The target was a plant (Pentapetalae) protein containing the C-terminal domain of the splicing factor Cactin. Its site comprised several strands and the adjoining loops. The starting binder was a 68-residue minibinder with three helices.

Target sequence: MEEGDAVFGSSAEVNLDPEVYWWHDKYRPRKPNYFNRVHTVYVWNKYNQTHYDRDNPPPELVQGYKFHIFYPDLIDKIKAPVFTIEKDGTSAETCVIRFHAGPPYQDIAFRIVNKEWEYSHKKGFNCTFERGILNLYFNFKRHHYRR

Starting binder sequence: EKERLRRLFQRIRRRAEAVQRRQGRPNRRIQTRFAQLYALFVIAQMPPKAIAAFRRAARRLQAFLRSQ

This is the structural model for those sequences.
Amino acid sequence: MEEGDAVFGSSAEVNLDPEVYWWHDKYRPRKPNYFNRVHTVYVWNKYNQTHYDRDNPPPELVQGYKFHIFYPDLIDKIKAPVFTIEKDGTSAETCVIRFHAGPPYQDIAFRIVNKEWEYSHKKGFNCTFERGILNLYFNFKRHHYRR
Amino acid sequence: EKERLRRLFQRIRRRAEAVQRRQGRPNRRIQTRFAQLYALFVIAQMPPKAIAAFRRAARRLQAFLRSQ
Repeated sequence: MEEGDAVFGSSAEVNLDPEVYWWHDKYRPRKPNYFNRVHTVYVWNKYNQTHYDRDNPPPELVQGYKFHIFYPDLIDKIKAPVFTIEKDGTSAETCVIRFHAGPPYQDIAFRIVNKEWEYSHKKGFNCTFERGILNLYFNFKRHHYRR
Repeated sequence: EKERLRRLFQRIRRRAEAVQRRQGRPNRRIQTRFAQLYALFVIAQMPPKAIAAFRRAARRLQAFLRSQ
């Protein structure tokens, strides 16, 4: 497999309706900065080796994501940010991950591939919140095939 | 079983926040362990196999909070 690692962000960001936050009269709402990456691979199985080459590669497969979302000015630094996985309306192939941290930050959301997550730390699953930075790393589970 | 997981998660969240408020500042180890626990809680809502990982992380965080 060939691996790729690319910046993932503005084109995948979901536009959320403006919300009236209970705190917006006290704090001006801000969108958090972020620096996210998507990990992709080429799959060079027997079929693909016959039909593709280096100059005309097969379609990439999304293997996982790394989210880095910056919340340096959170009013309540004791409450950790959270996220939810929401259905993407009419598409079963994607879902929406929505991050919520609280004032002064508005929610931010991204459209991602809808596959089962690998939850083992050794396979790249990790979530931390430290020094105002939320990190969420995960890879998707591999398919099981019979021999 | 989903409702039992939610109640356990909420109990741990309240305890983690209370410990940090008593300490007067964010606690780095609590924050990181809680972030991991929350991520496992989200996954446990979807595939049943993540429930065991969530329960293990919950027990470890509860023990750590008691030590604070």

Binder helix 1 lay against the target's D76–K79 loop, helix 2 crossed the strands bearing F83 and C127, and helix 3 met target Y119. All complexes were modeled, and every outcome was predicted from them rather than measured. Each candidate carried substitutions in the running best, initially the starting binder, and was compared with it.

## Candidate 1: K49M and A50L

K49M and A50L, in helix 3, underperformed badly in silico. Methionine lost the lysine's glancing contact with target Y119, while leucine packed against that ring as alanine had. Binder R28 also lost its salt bridge to target E130. These changes did not clearly explain so large a decline.

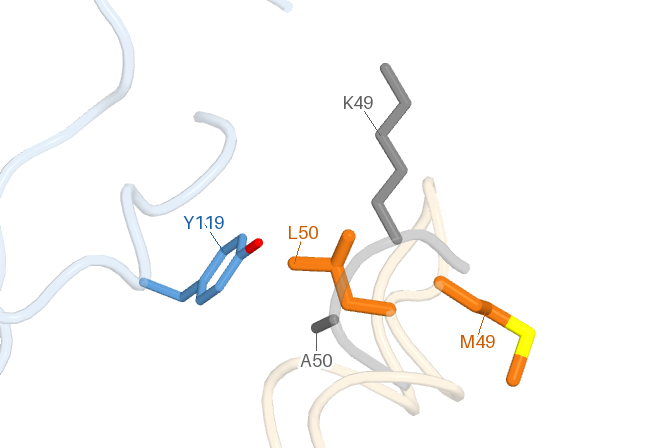
K49M and A50L near target Y119, with old side chains gray, new ones orange and target residues blue. Dashes in these pictures mark polar contacts in a single prediction; the text follows the consensus of the predictions, so the two can differ.

## Candidate 2: R28L

R28L, in helix 2, was predicted to weaken binding. Leucine preserved the packing against target E130 but gave up the salt bridge. A purely nonpolar side chain may have been a poor neighbor for that carboxylate.

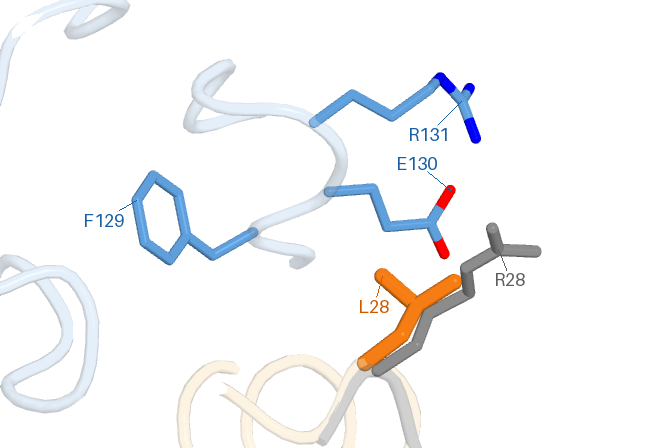
R28L with target F129, E130 and R131.

## Candidate 3: R25K and M46H

R25K, in the first loop, and M46H, in helix 2, left the prediction essentially unchanged and were not kept. Lysine grazed target I78 as arginine had, and histidine lost only a faint contact with target I85. Neither original side chain appeared to contribute much.

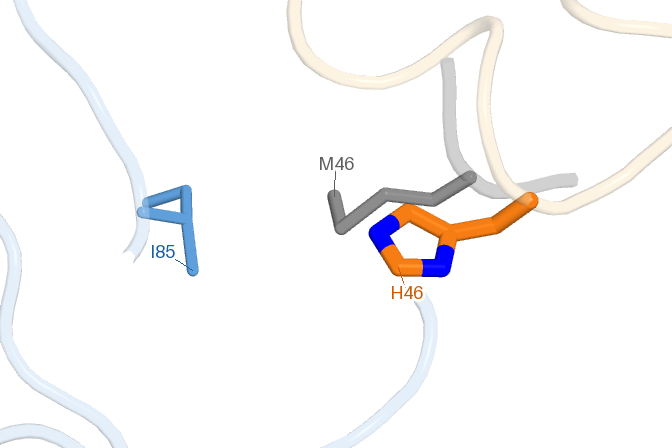
M46H near target I85.

## Candidate 4: R21I and Q31F

With R21I in helix 1 and Q31F in helix 2, the candidate came out far behind in the prediction. No reliable binding arrangement emerged. Binder R21 had formed a salt bridge with target D76, and binder Q31 had hydrogen-bonded to the backbone of target K77 and I78. Neither replacement could supply those polar interactions, although their separate effects were unresolved.

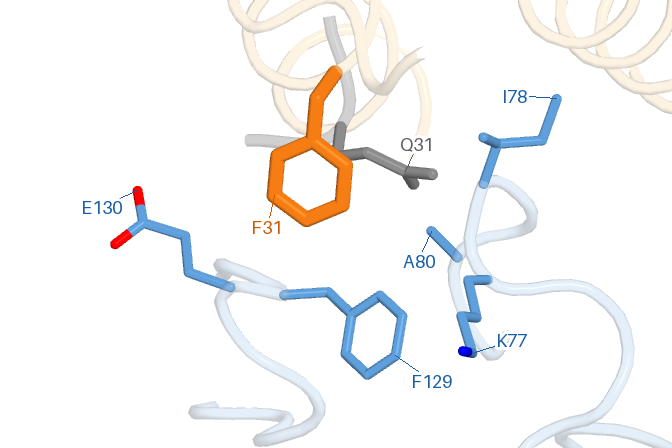
Q31F with target K77, I78, A80, F129 and E130.

## Candidate 5: E17F

E17F, in helix 1, was predicted to weaken binding sharply. Glutamate had rested against target I78 and K79, whereas the variant could not be placed with confidence. A bulky, uncharged ring may have been ill-suited to this lysine-bearing loop.

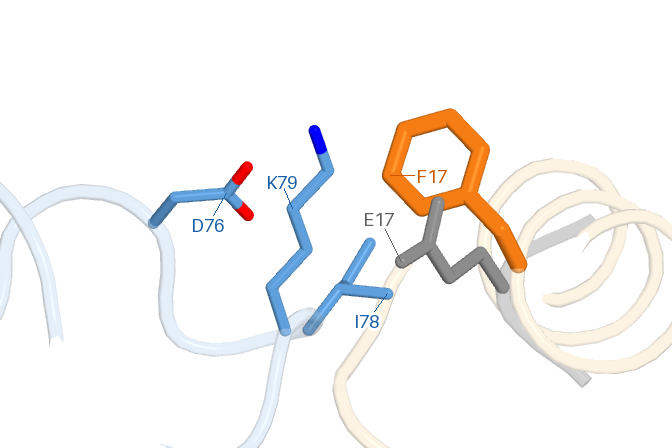
E17F with target D76, I78 and K79.

## Candidate 6: R28Y and A39F

The helix 2 pair R28Y and A39F underperformed heavily in silico. Its position on the target was uncertain. Tyrosine lacked the charge that had paired with target E130, and phenylalanine replaced a methyl group nestled among target F83, F125 and C127. Crowding there was plausible but was not tested alone.

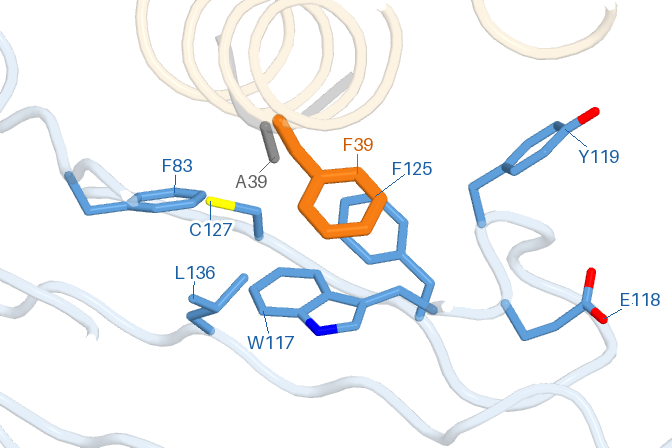
A39F amid target F83, W117, Y119, F125, C127 and L136.

## Candidate 7: Q31Y and T32S

Q31Y and T32S, both in helix 2, fell far behind in the prediction. The model gave no dependable placement. Binder T32 had packed on target T128, and serine lacked its methyl group. As in candidate 4, an aromatic ring displaced the Q31 amide, suggesting that its bonds to the target backbone mattered.

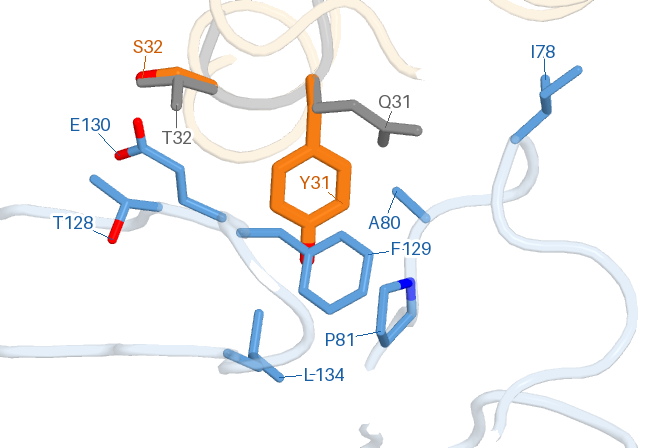
Q31Y and T32S, laid onto the earlier design's pose, near target I78, A80, T128, F129 and E130.

## Candidate 8: R28Q and R33M

R28Q and R33M, in helix 2, outperformed the running best in silico and were carried forward. Glutamine surrendered the salt bridge to target E130 but kept the packing and hydrogen-bonded to the backbone of target R131, which leucine's side chain could not do. Position 33 had no consistent target contact before or after. The new bond may have helped, but an indirect effect of methionine remained possible.

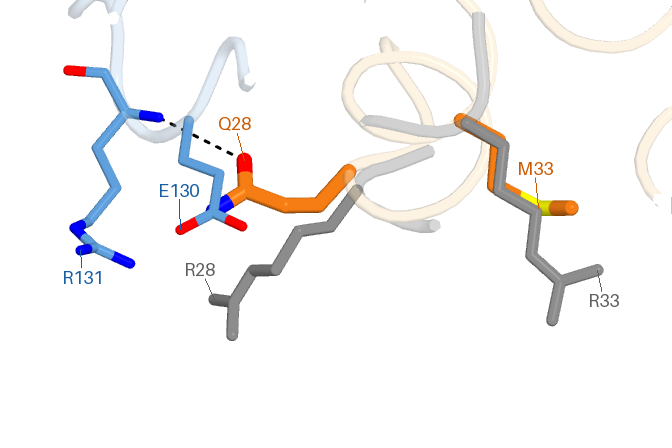
R28Q and R33M with target E130 and R131.

## Candidate 9: Q20L and A50Q

The prediction put Q20L (helix 1) with A50Q (helix 3) behind the running best. Leucine maintained contact with target I78, and glutamine added a hydrogen bond to target Y119. However, binder F34 lost its packing on target A80, and binder A35 on target C127 and T128. A peripheral gain seemed to come at the center's expense.

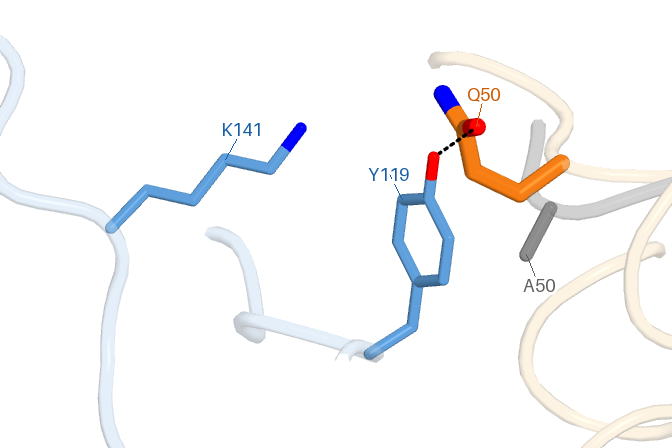
A50Q with target Y119 and K141.

## Candidate 10: I43T

I43T, in helix 2, underperformed in silico. Isoleucine had packed against target W117, Y119 and F125, whereas threonine reached only W117. The smaller, more polar side chain probably covered this aromatic cluster less well.

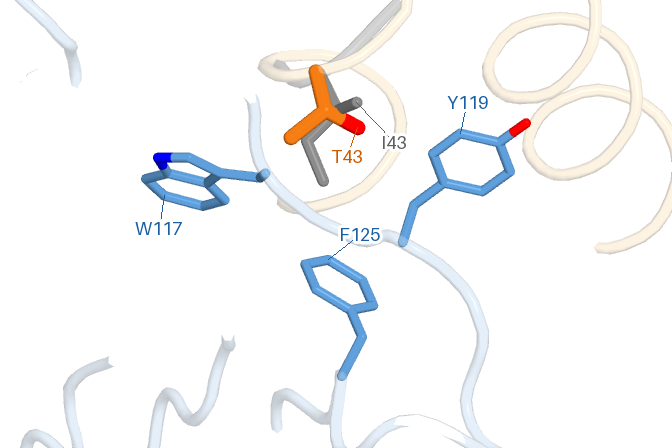
I43T with target W117, Y119 and F125.

## Candidate 11: Y38N and M46I

Y38N and M46I, in helix 2, were predicted to strengthen binding and entered the running best. Asparagine preserved tyrosine's packing on target V82 and F83 and its hydrogen bond to the F83 backbone. Isoleucine lost methionine's slight contact with target I85. Elsewhere, binder F34 reached target V82, binder V42 reached target I85, and binder Q28 bonded to the target F129 backbone. The helix may have settled more closely, though neither substitution could be credited alone.

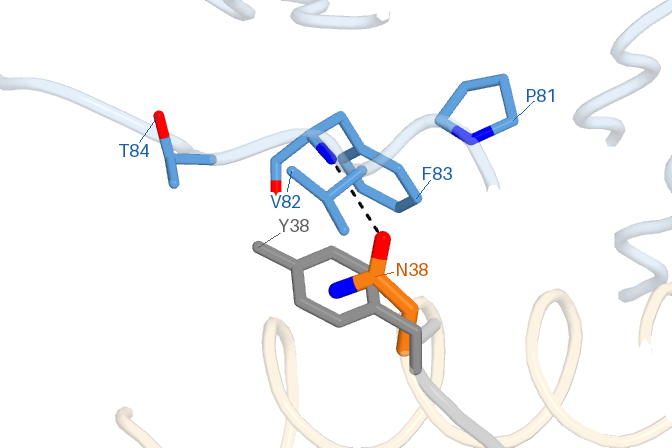
Y38N with target P81, V82, F83 and T84.

## Candidate 12: K49Y

K49Y, in helix 3, performed on a par with the running best in silico and was set aside. Tyrosine retained the packing and main-chain hydrogen bond to target Y119, and replaced a like-charge approach to target K141 with packing. Binder E17 gained packing on target K79, but binder T32 lost it on target T128, possibly offsetting any benefit.

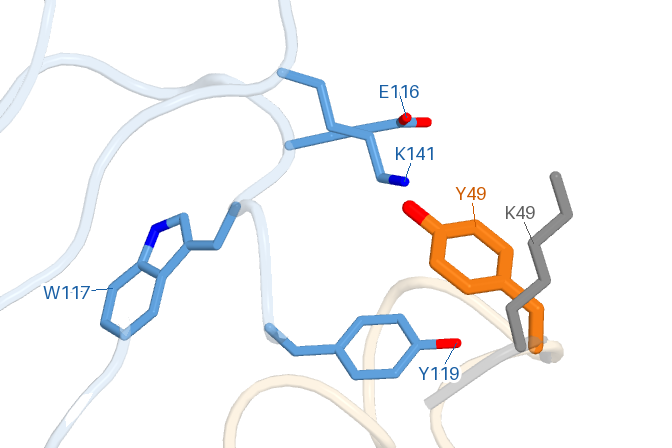
K49Y with target E116, W117, Y119 and K141.

## Candidate 13: E17D and Q20K

Predicted binding was much weaker with E17D and Q20K in helix 1. The shorter aspartate only brushed target I78 and K79, losing the salt bridge that glutamate now made with K79. Lysine bonded to the target I78 backbone, but binder Q31 lost its own bond there, and binder K49 stopped packing on target Y119. Reach, as well as charge, may have mattered at position 17.

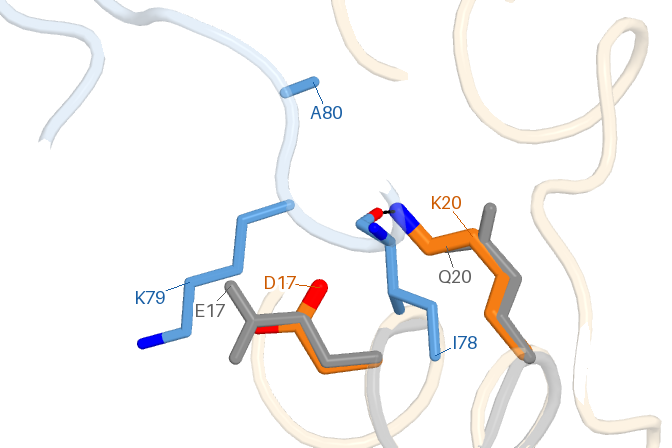
E17D and Q20K with target I78, K79 and A80.

## Candidate 14: Q36M and K49I

Q36M (helix 2) and K49I (helix 3) came out behind in the prediction. Methionine exchanged a hydrogen bond to the target C127 backbone for packing on target F125 and N126. Isoleucine still touched target Y119, but without the main-chain hydrogen bond. The added packing apparently did not compensate for the lost polar contacts.

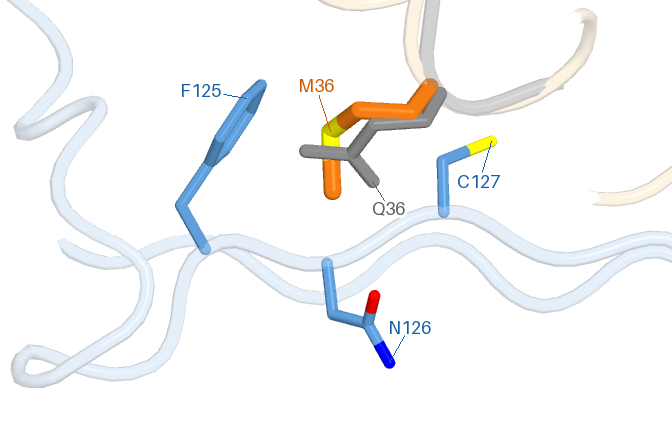
Q36M with target F125, N126 and C127.

## Candidate 15: N38W and I43Y

In silico, N38W and I43Y in helix 2 underperformed by a wide margin. Tryptophan reproduced asparagine's contacts, while tyrosine left target F125, reached target E116 and bonded to the target W117 backbone. Despite some gains along helix 1, binder E17 lost its salt bridge to target K79, and binder Q28 lost its contacts with target F129 and E130. The larger rings may have shifted the binder.

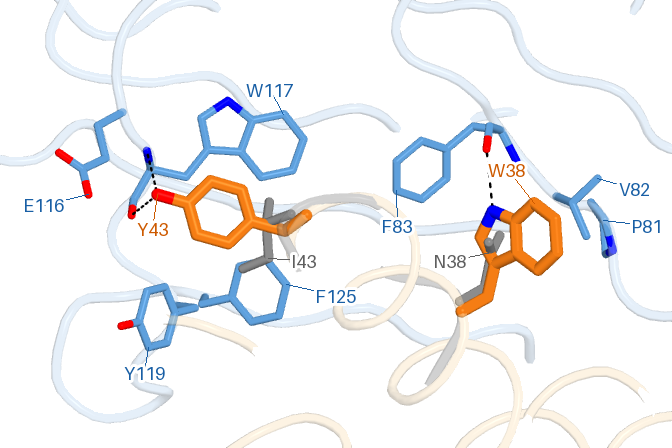
N38W and I43Y with target V82, F83, E116, W117, Y119 and F125.

## Candidate 16: R21L and P26E

R21L (helix 1) and P26E (first loop) were predicted to weaken binding greatly. Leucine stayed on target I78 and removed a like-charge approach to target K79, but forfeited the salt bridge to target D76. Glutamate kept proline's contact with target K77 but not I78, and may have loosened the binder's loop. Binder Q20 and Q31 gained backbone partners, while binder Q28 and K49 lost hydrogen bonds.

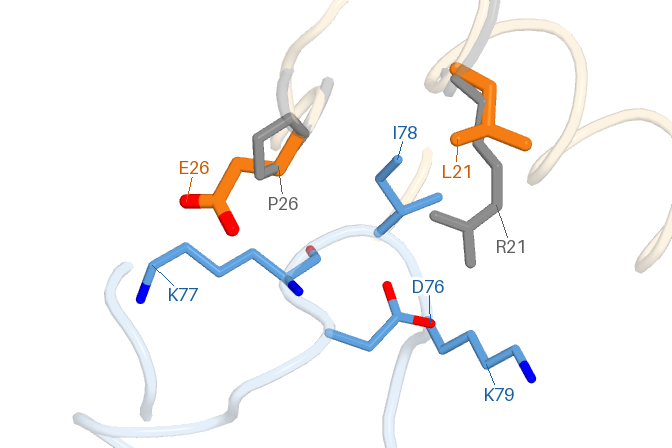
R21L and P26E with target D76, K77, I78 and K79.

## Candidate 17: A53I

A53I, in helix 3, made no appreciable difference in silico and was not retained. Isoleucine packed on target Y119 as alanine had, and binder K49 lost its main-chain bond to that residue. Extra bulk appeared tolerated but unrewarded.

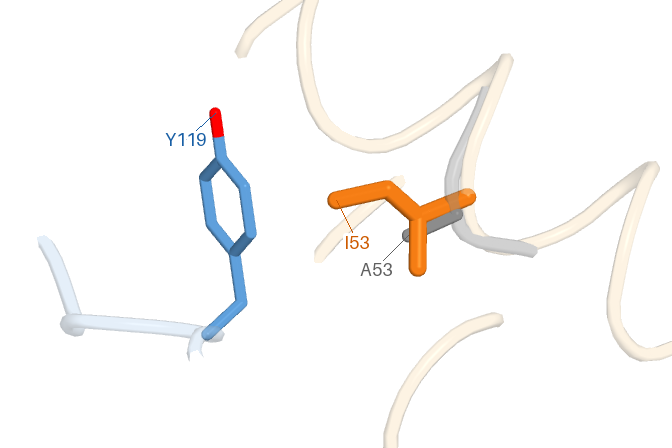
A53I with target Y119.

## Candidate 18: P47Q

P47Q, in the loop before helix 3, came out ahead in the prediction and was kept. Proline had only skimmed target E116, whereas glutamine packed on target E116 and W117 and hydrogen-bonded to the W117 backbone. Binder I46 also reached target I85, although binder K49 lost its packing on target Y119. The longer polar side chain probably supplied an additional anchor.

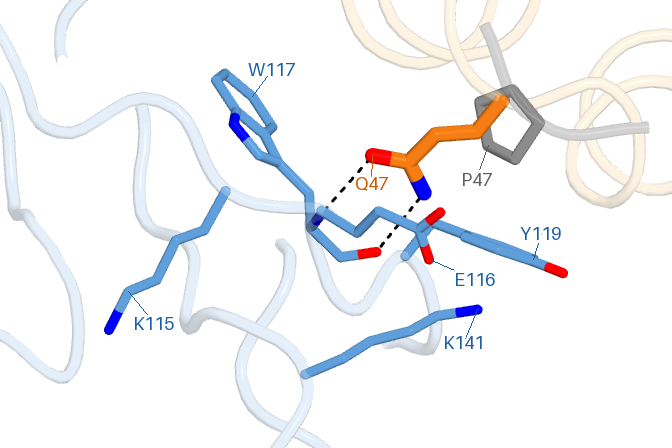
P47Q with target K115, E116, W117, Y119 and K141.

## Resulting design and target preferences

Candidate 18 was the overall best, combining R28Q, R33M, Y38N, M46I and P47Q. It far outperformed the starting binder in silico, with a confidently modeled interface.

Final binder sequence: EKERLRRLFQRIRRRAEAVQRRQGRPNQRIQTMFAQLNALFVIAQIQPKAIAAFRRAARRLQAFLRSQ

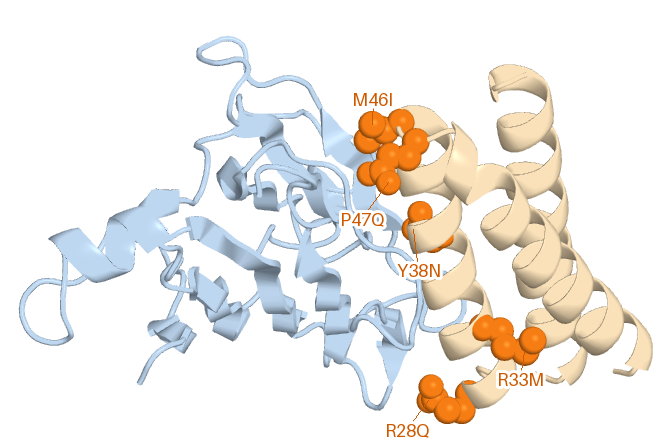
The final complex, with the target pale blue, the binder pale orange and side chains differing from the start as orange spheres.

The predictions favored a compact nonpolar face on binder helix 2, with A35, A39, L40, V42 and I43 covering the target surface around F83, W117, F125 and C127. Around it, they favored amides that bonded to the target backbone: binder Q28 to F129, Q31 to K77 and I78, Q36 to C127, N38 to F83 and Q47 to W117. Long charged side chains suited helix 1, where binder E17 and R21 paired with target K79 and D76. Alanine sufficed at binder positions 50 and 53, against target Y119.

The predictions disfavored phenylalanine at binder position 17, leucine at 28 and threonine at 43. On the less certain evidence of paired substitutions, they also argued against shortening E17, removing the charge at 21 or the amide at 36, and introducing aromatic rings at 31, 39 or 43.